Changes to an antibody Fv against acyl carrier protein, and what each one did at the interface

The target is acyl carrier protein from Actinomycetes, and the binder is an antibody Fv, numbered sequentially along each chain.

Target: MTVRDELAALVSAASDGEVSRAEVLAADSLPDIGVTSLTILRLVDAVEDRYGLALDLDADATFLHTLDGLVEHVTARADQR

Starting design: VH: QVQLVQSGAEVKKPGSSVKVSCKASGGIFGIAFISWVRQAPGQGLEWMGWILPVLGTTNYAQKFQGRVIITADESSNTAYMELNSLKSEDTAVYYCAKTVGRVRLGGLRIRLGEFDIWGQGTMVTVSS VL: DIVLTQTPLSLPVSLGDQASISCRSSQSVLHSDGINALHWYLQKPGQSPKLLIYKASNRASGVPDRFSGSGSGTDFTLKISRVEAEDLGVYFCSQSFNPSSITFGAGTKLELK

Modelled complex:
């Protein structure tokens, strides 16, 4: 549907369903709802695969901290293709 | 936004060991590659190794293989570098630095970039 | 290991001069996707190194546009169009092409005549 809905589903799937789509959509911060570092690594792979991207993980990787950051990051790069 | 704060200066005797800590604030510690780089007085920069905390995966420069141990503790957002069998030639400032990078879990393919955030440095003096 | 050779090792300048520093790699640091794994750092006296240019030509956040990086493969150049007092210090190039063996050039000291 929307990029936001797709990314929320990817976060939930990367957590093996430990974090629901609804929890992701409502969250201010992904770590605060239990999204682990390993879930984040799986998420990056899934985002690269879904959107055909090559992502660098900056030292602070702030775009991975929130769903809004993910949406903004992916949307900016998809528009450039 | 991201900061790296290192432990204080150390004075050590030859043959002993030193363990320097590097506490990260900001970002997501588990997915940040942390490197250690040293600089002897008046000399250039020398990469020692890195760790990816979430996986515990390390790489060490060949020169330090067998003497250096790099570890990380996700619960405290802290990386550590331990250098054993110290010699006077190990007198240097030791820096931790966040390394831009990418890892693909299938095949564990790693590609690294620049050191974008550096700690303040830890002076280690080895003298009798 | 990939050896990085910087020239010159010392570069005396007057404020306002153009400055140019070379970094030559013993083997190509160009990835197949066109990205050069070659980066530049400035270390001011008593400070940690600071990222200046990454991936050959990209300025880090907050770096003035008087700094520019160029080159590809084995030959790289850092230029400063008009040297200011805050630019003095030691410049290092570094390669990350081999994640098992990151290396630095010996450094170039930019200093007043």
């Amino acid at each position: 549907m929307t990029v936001r809905d797709e990314l929320a589903a990817l976060v939930s799937a990367a957590s093996d369903g430990e974090v629901s789509r609804a929890e992701v959509l409502a969250a201010d911060s992904l770590p605060d709802i239990g999204v682990t570092s390993l879930t984040i690594l799986r998420l990056v792979d899934a985002v690269e695969d879904r959107y055909g991207l090559a992502l660098d993980l900056d030292a602070d990787a702030t775009f991975l901290h929130t769903l809004d950051g993910l949406v903004e990051h992916v949307t900016a790069r998809a528009d450039q293709r | 936004q991201v900061q790296l704060v290192q432990s204080g200066a150390e004075v050590k005797k030859p043959g002993s060991s030193v363990k320097v800590s590097c506490k990260a604030s900001g970002g997501i510690f588990g997915i940040a590659f942390i490197s250690w780089v040293r600089q002897a007085p008046g000399q250039g920069l020398e990469w020692m190794g890195w760790i990816l905390p979430v996986l515990g995966t390390t790489n060490y420069a060949q020169k330090f293989q067998g003497r250096v141990i790099i570890t990380a503790d996700e619960s405290s957002n802290t990386a550590y570098m331990e250098l054993n069998s110290l010699k006077s030639e190990d007198t240097a400032v030791y820096y931790c630095a966040k390394t831009v990078g990418r890892v693909r879990l299938g095949g564990l393919r790693i590609r690294l970039g620049e050191f974008d955030i550096w700690g303040q440095g830890t002076m280690v003096t080895v003298s009798s | 290991d990939i050896v990085l050779t910087q020239t010159p090792l010392s570069l005396p300048v007057s404020l306002g001069d153009q400055a140019s520093i070379s970094c030559r790699s013993s083997q190509s640091v160009l990835h197949s996707d066109g990205i050069n794994a070659l980066h530049w750092y400035l270390q001011k006296p008593g400070q940690s190194p600071k990222l200046l240019i990454y991936k050959a030509s990209n300025r880090a956040s907050g770096v003035p546009d008087r700094f520019s990086g160029s080159g590809s493969g084995t030959d790289f150049t850092l230029k400063i169009s008009r040297v200011e007092a805050e630019d003095l210090g030691v410049y290092f190039c570094s390669q990350s092409f081999n994640p098992s063996s990151i290396t630095f050039g010996a450094g170039t000291k930019l200093e007043l005549k």

Structures and binding effects alike are computational predictions here; nothing was measured.

The first variant combined heavy-chain V54→P + R104→G. In the template, at this point the starting design, V54 (CDR-H2) packed against target S37 and L38. R104 (CDR-H3) made salt bridges with target D45, E48 and D49 and hydrogen-bonded to the backbone of D45. Relative to the template, the pair was predicted to make the interaction with the target much weaker, so it was dropped. The model gave no trustworthy placement for either new residue. Glycine can't carry arginine's charge, which probably hurt, but the pair doesn't separate the two effects.

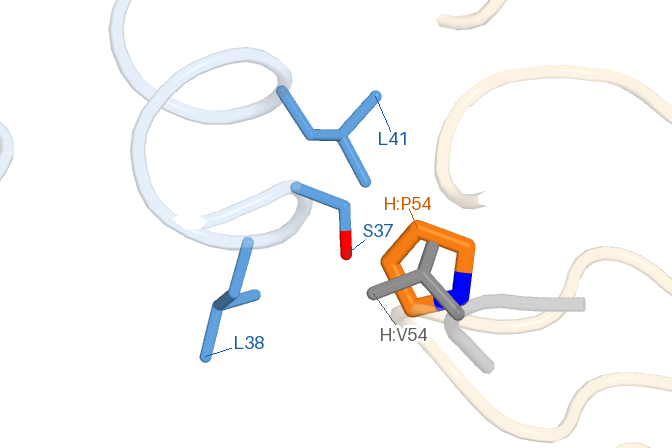
Close-up of heavy-chain V54→P, with the old side chain in gray, the new one in orange and target residues S37, L38 and L41 in blue. Dashes in these pictures mark polar contacts in a single prediction; a bond that most other predictions lack is treated as absent in the text.

Next came heavy-chain K98→Y + light-chain K55→R. K98 (CDR-H3) had packed on target A59, and K55 (CDR-L2) had formed a salt bridge with target D56. With both changes on the binder, predicted binding was far down vs. the template, which stayed as it was. Neither new residue kept a steady contact. Elsewhere, heavy-chain R104 and D116 lost their hydrogen bonds to the backbones of D45 and A59. Arginine keeps lysine's positive charge, so charge alone doesn't explain the light-chain side of this.

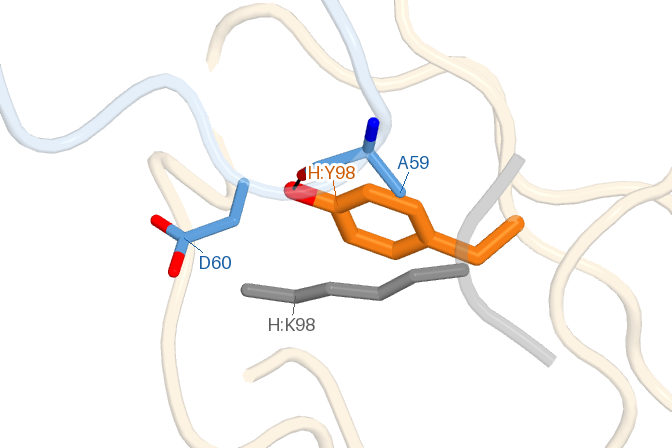
Close-up of heavy-chain K98→Y with target residues A59 and D60.

Consider heavy-chain I31→K + L55→D. I31 (CDR-H1) packed on target S37, I40 and L41, and L55 (CDR-H2) packed on L41. Relative to the template, the predicted affinity of this binder for the target was greatly lowered, and neither change was kept. The new side chains couldn't be placed reliably. A likely reason is that both changes put a charge where a greasy side chain had met greasy target residues.

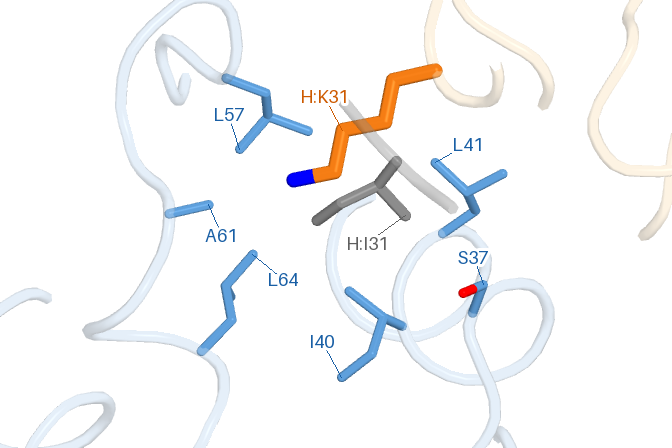
Close-up of heavy-chain I31→K with target residues S37, I40, L41, L57, A61 and L64.

The next variant was heavy-chain G30→Y + G106→S. G30 (CDR-H1) only grazed target S37, and G106 (CDR-H3) only grazed D45. Seemingly, this variant's predicted affinity was lower than the template's, so the glycines stayed. Y30 did gain contacts, packing on S37 and I40 and hydrogen-bonding to H65, while S106 still just grazed D45. Heavy-chain R104 lost its hydrogen bond to the D45 backbone. The contacts don't settle why the balance was negative.

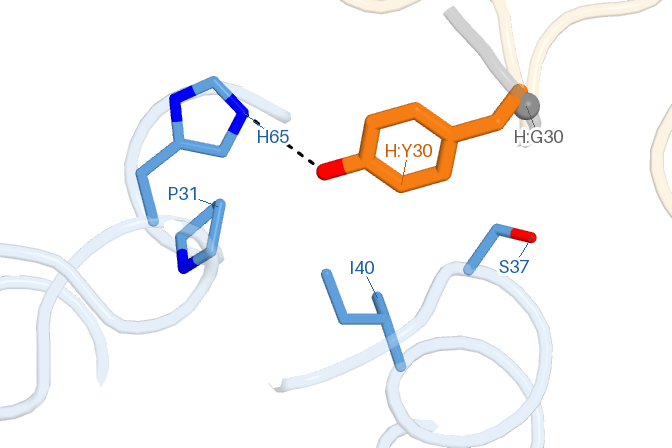
Close-up of heavy-chain G30→Y with target residues P31, S37, I40 and H65.

Then heavy-chain G27→N + V103→E. G27 (CDR-H1) sat loosely by target D60, and V103 (CDR-H3) packed on L41. Versus the template, the pair was predicted to bind far worse, and it was not carried forward. No dependable pose came out for either residue. Glutamate is a poor substitute for valine against a leucine, which may be part of it.

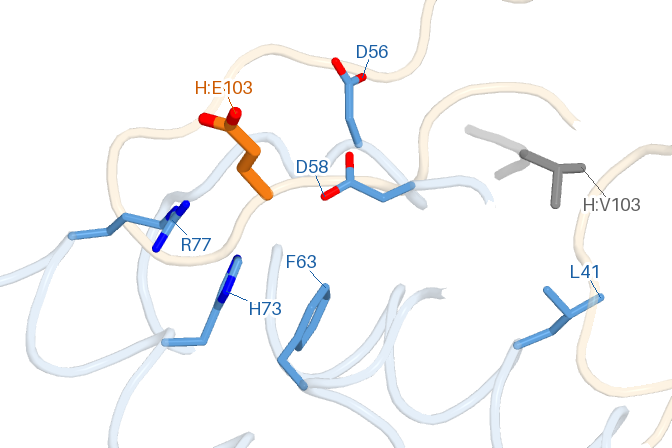
Close-up of heavy-chain V103→E, laid onto the earlier design's pose, with target residues L41, D56, D58, F63, H73 and R77.

Heavy-chain I28→L + V100→T was next. I28 (CDR-H1) packed on target I40 and L64, and V100 (CDR-H3) packed on D56 and D58. One would expect this variant to bind the target more tightly than the template, so both changes went into a new template. L28 kept I40 and L64 and added H65, while T100 packed on D58 only. Heavy-chain K98 also picked up packing on D58, though D116 lost its contacts with A59. Threonine's polarity may suit an aspartate better than valine does, but the pair wasn't split.

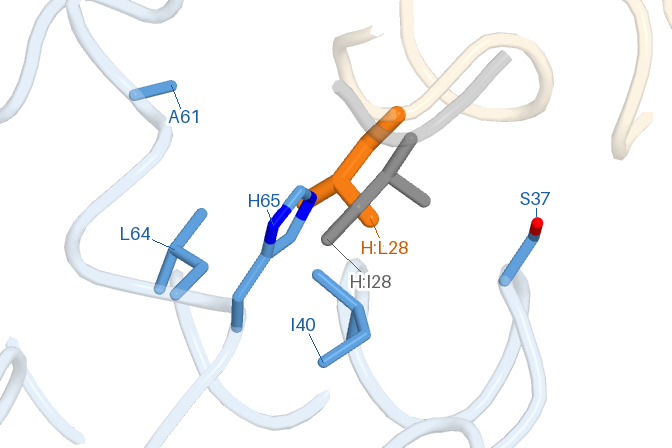
Close-up of heavy-chain I28→L with target residues S37, I40, A61, L64 and H65.

From that template, the next variant was heavy-chain L28→N + G101→Y. L28 packed on target I40, L64 and H65, and G101 (CDR-H3) grazed D56 and L57. Relative to the template, these changes were predicted to make the interaction weaker, and they were discarded. N28 swapped its packing for a hydrogen bond to S37. Y101 packed on L57 and made a backbone-to-backbone hydrogen bond with it. Polar asparagine probably couldn't replace the greasy contact that leucine made.

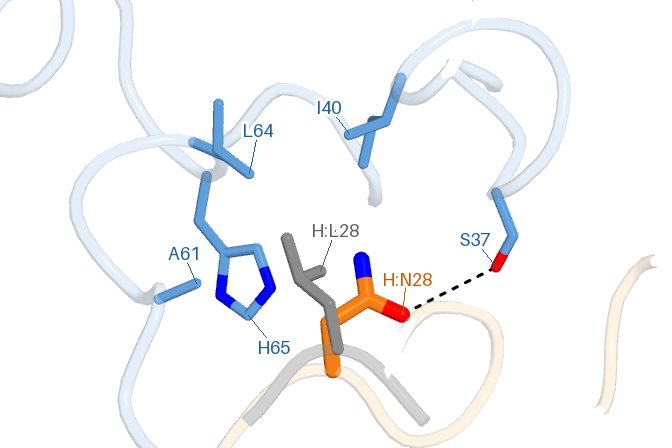
Close-up of heavy-chain L28→N with target residues S37, I40, A61, L64 and H65.

Heavy-chain V54→A + D116→Y followed. V54 packed on target S37 and L38, and D116 (CDR-H3) sat loosely against D58 and A59. With both on the binder, predicted binding was up vs. the template, and both changes were kept. A54 packed on S37 and L41, and Y116 lightly touched D58, A59 and D60. Heavy-chain K98 lost its packing on D58. Taking a negative charge away from the target's own aspartates may have helped, though V54→A could share the credit.

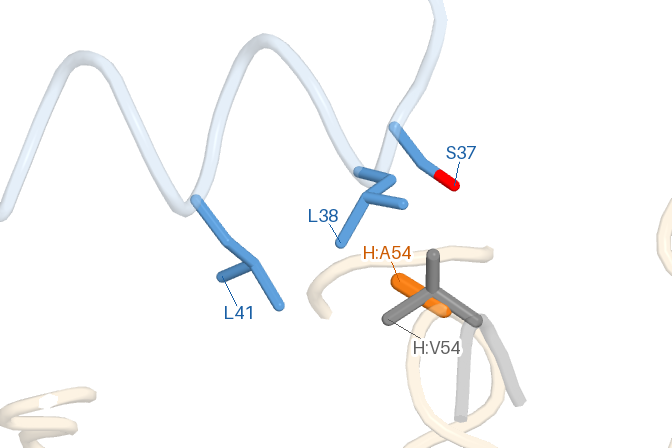
Close-up of heavy-chain V54→A with target residues S37, L38 and L41.

Consider heavy-chain I31→Y + T100→I. I31 packed on target S37, I40 and L41, and T100 just touched L57. Relative to the template, the predicted affinity was lowered, so I31 and T100 stayed. Y31 kept its old contacts, added packing on L57, A59 and L64, and hydrogen-bonded to H65. I100 packed on D56 and D58, and heavy-chain L28 moved off L64 onto P31. Greasy isoleucine against two aspartates is a plausible weak point.

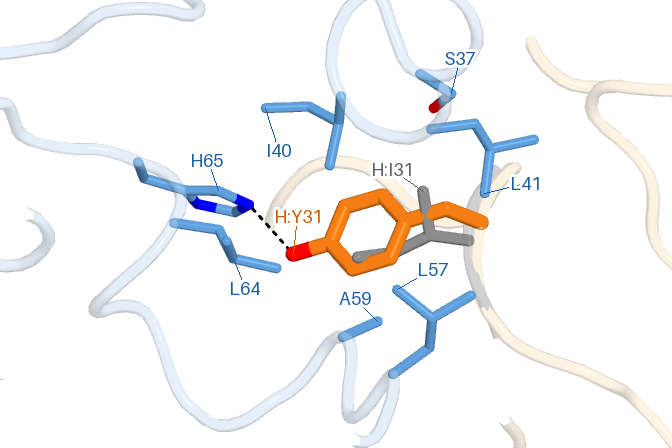
Close-up of heavy-chain I31→Y with target residues S37, I40, L41, L57, A59, L64 and H65.

The following variant was heavy-chain G30→S + R104→Y. G30 grazed target S37, while R104 packed on D45 and made salt bridges with D45, E48 and D49. Seemingly, the variant's predicted affinity was far lower than the template's, and it was rejected. S30 touched S37 as lightly as glycine had, and Y104 merely brushed D45 and E48. Heavy-chain R102 gained a salt bridge with D45. That likely didn't make up for the charge lost at 104.

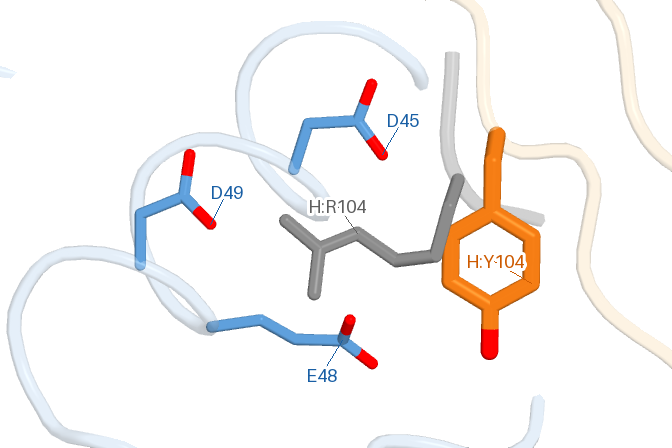
Close-up of heavy-chain R104→Y with target residues D45, E48 and D49.

Heavy-chain L28→Q + G101→E came next. L28 packed on target L64 and H65, and G101 grazed L57. Versus the template, the pair was predicted to bind far worse, so L28 and G101 were retained. Q28 packed on and hydrogen-bonded to H65 but lost L64. E101 made a backbone-to-backbone hydrogen bond with L57, yet its negative charge sat close to D56, where repulsion is a likely cost.

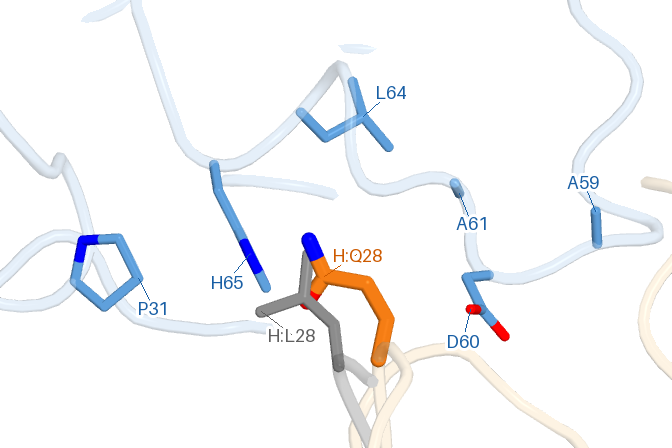
Close-up of heavy-chain L28→Q with target residues P31, A59, D60, A61, L64 and H65.

Next, heavy-chain L28→R + L105→P. L28 packed on target L64 and H65. L105 (CDR-H3) packed on L41 and R42, and its backbone hydrogen-bonded to D45. One would expect this variant to bind the target much more weakly than the template, which was left unchanged. Its new contacts couldn't be modelled with confidence. Arginine in place of leucine's greasy contact probably contributed.

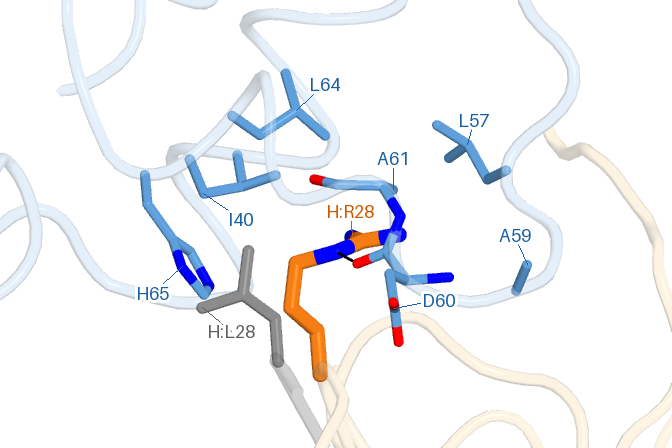
Close-up of heavy-chain L28→R with target residues I40, L57, A59, D60, A61, L64 and H65.

Heavy-chain G30→L + G101→K replaced two glycines, one grazing target S37 and the other L57. Relative to the template, the pair was predicted to make the interaction much weaker, and the glycines remained. The pose was too uncertain to interpret, so the contacts offer no explanation.

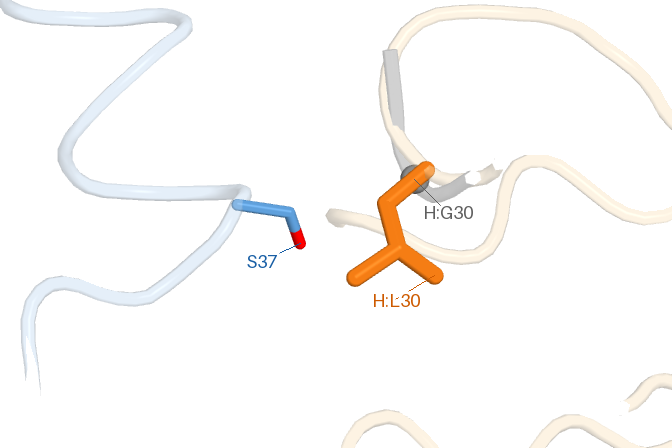
Close-up of heavy-chain G30→L with target residue S37.

After that came heavy-chain G101→V + Y116→D. G101 grazed target L57, and Y116 lightly touched D58, A59 and D60. With these on the binder, predicted binding was far down vs. the template, and both were dropped. V101 packed on L57 and made a backbone-to-backbone hydrogen bond with it. D116 packed on A59 and hydrogen-bonded to its backbone, while heavy-chain L55 lost L41. Several contacts were gained, so the likelier problem is a negative charge back beside D58 and D60.

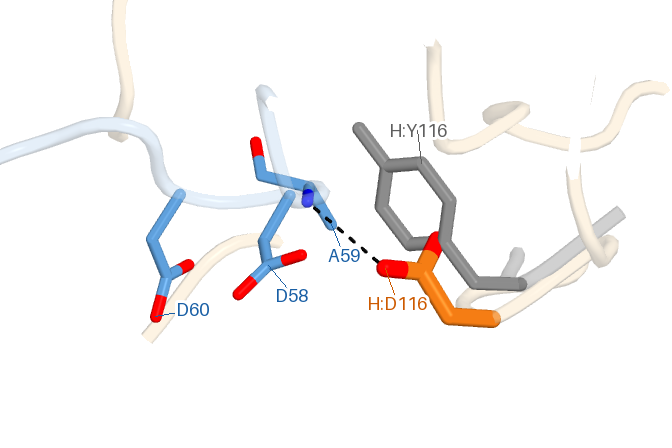
Close-up of heavy-chain Y116→D with target residues D58, A59 and D60.

Consider heavy-chain E114→Q + light-chain N98→R. Neither E114 (CDR-H3) nor N98 (CDR-L3) had a steady contact with the target. Relative to the template, the predicted affinity was raised, and both changes were carried forward. Q114 hydrogen-bonded to the backbone of target D58, while R98 still had no steady contact. Losing glutamate's negative charge near an aspartate may have helped, but R98's share is unknown.

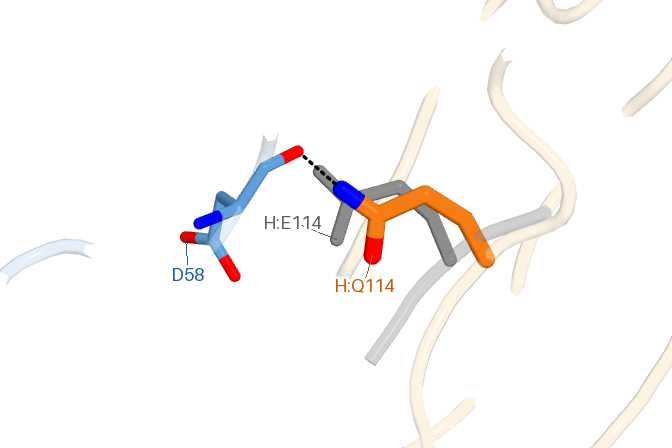
Close-up of heavy-chain E114→Q with target residue D58.

On that template, the next variant was heavy-chain G30→S + R102→W. G30 grazed target S37, and R102 (CDR-H3) made salt bridges with D45 and E48. Seemingly, the variant's predicted affinity was far lower than the template's, so R102 stayed. W102 only skimmed L55, D56 and L57, and S30 again just grazed S37. Heavy-chain L28 traded L64 for A61. Uncharged tryptophan can't form arginine's salt bridges, which probably mattered.

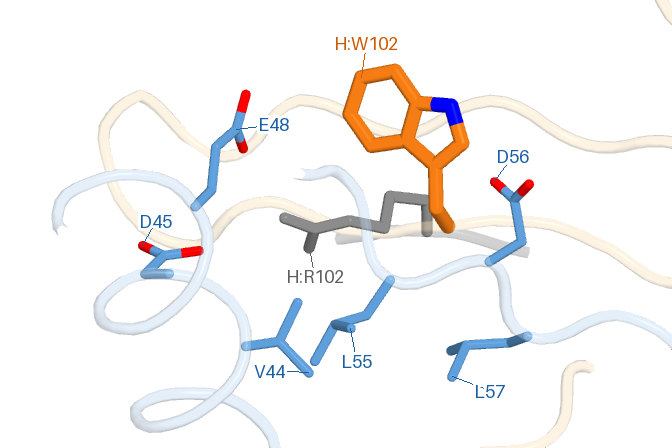
Close-up of heavy-chain R102→W with target residues V44, D45, E48, L55, D56 and L57.

Then heavy-chain A54→T + Y116→A. A54 packed on target S37 and L41, and Y116 packed on A59 and D60 and hydrogen-bonded to D60. Versus the template, the pair was predicted to bind far worse, and it was not adopted. T54 kept S37 and L41 and added L38, but A116 barely reached A59. The loss of tyrosine's larger, polar side chain is the likelier reason.

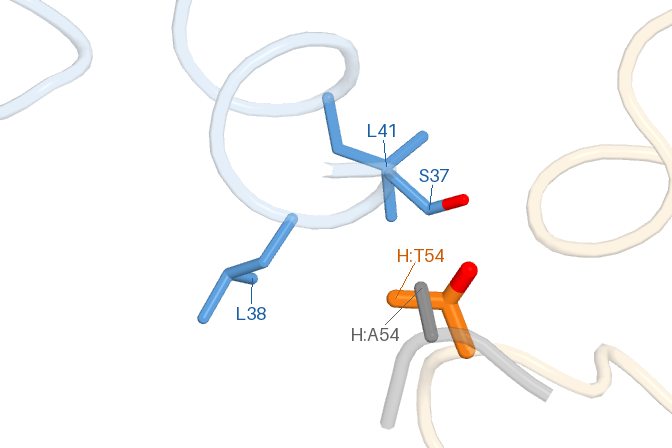
Close-up of heavy-chain A54→T with target residues S37, L38 and L41.

That was the last trial, so the best design overall is the variant with E114→Q and N98→R. It differs from the start by heavy-chain I28→L, V54→A, V100→T, E114→Q and D116→Y, plus light-chain N98→R, and is predicted to bind far better than the start.

Final design: VH: QVQLVQSGAEVKKPGSSVKVSCKASGGLFGIAFISWVRQAPGQGLEWMGWILPALGTTNYAQKFQGRVIITADESSNTAYMELNSLKSEDTAVYYCAKTTGRVRLGGLRIRLGQFYIWGQGTMVTVSS VL: DIVLTQTPLSLPVSLGDQASISCRSSQSVLHSDGINALHWYLQKPGQSPKLLIYKASNRASGVPDRFSGSGSGTDFTLKISRVEAEDLGVYFCSQSFRPSSITFGAGTKLELK

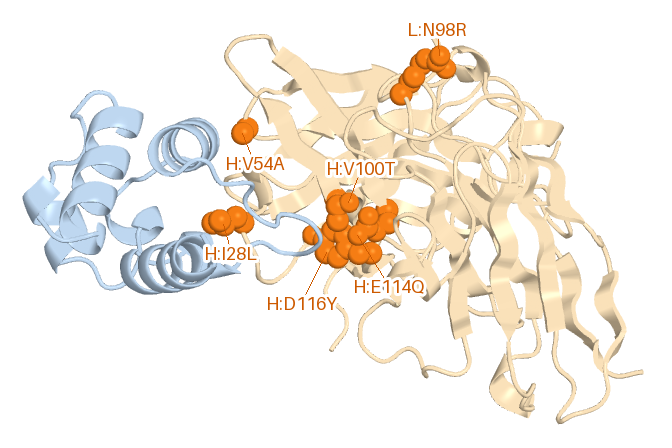
The whole final complex, with the target in pale blue, the binder in pale orange and side chains that differ from the start as orange spheres.

As for what this target wants, the predictions favor three things. First, positive charge against target D45, E48 and D49. Heavy-chain R102 and R104 supply it, and every variant that replaced either one came out far worse, always alongside another change.

Second, greasy side chains against target I40, L41 and L64. Heavy-chain L28, I31, L55, V103 and L105 do this work. Polar or charged replacements at 28 all lowered predicted binding, as did the charged ones at 31, 55 and 103, and even tyrosine at 31 came with a loss. Position 54 seems content with a small alanine.

Third, polar but not negative side chains around target D58 to D60: T100, Q114 and Y116 on the heavy chain. Tyrosine at 116 looks better than aspartate or alanine, though each comparison included a second change. Heavy-chain K98 and light-chain K55 also form salt bridges here, with D60 and D58 in the final model.

What to avoid is negative charge facing the target's acidic residues, and side chains added at heavy-chain G30 or G101. Every replacement tried at those glycines was in a losing variant, even when it gained contacts, although a partner change always leaves some doubt.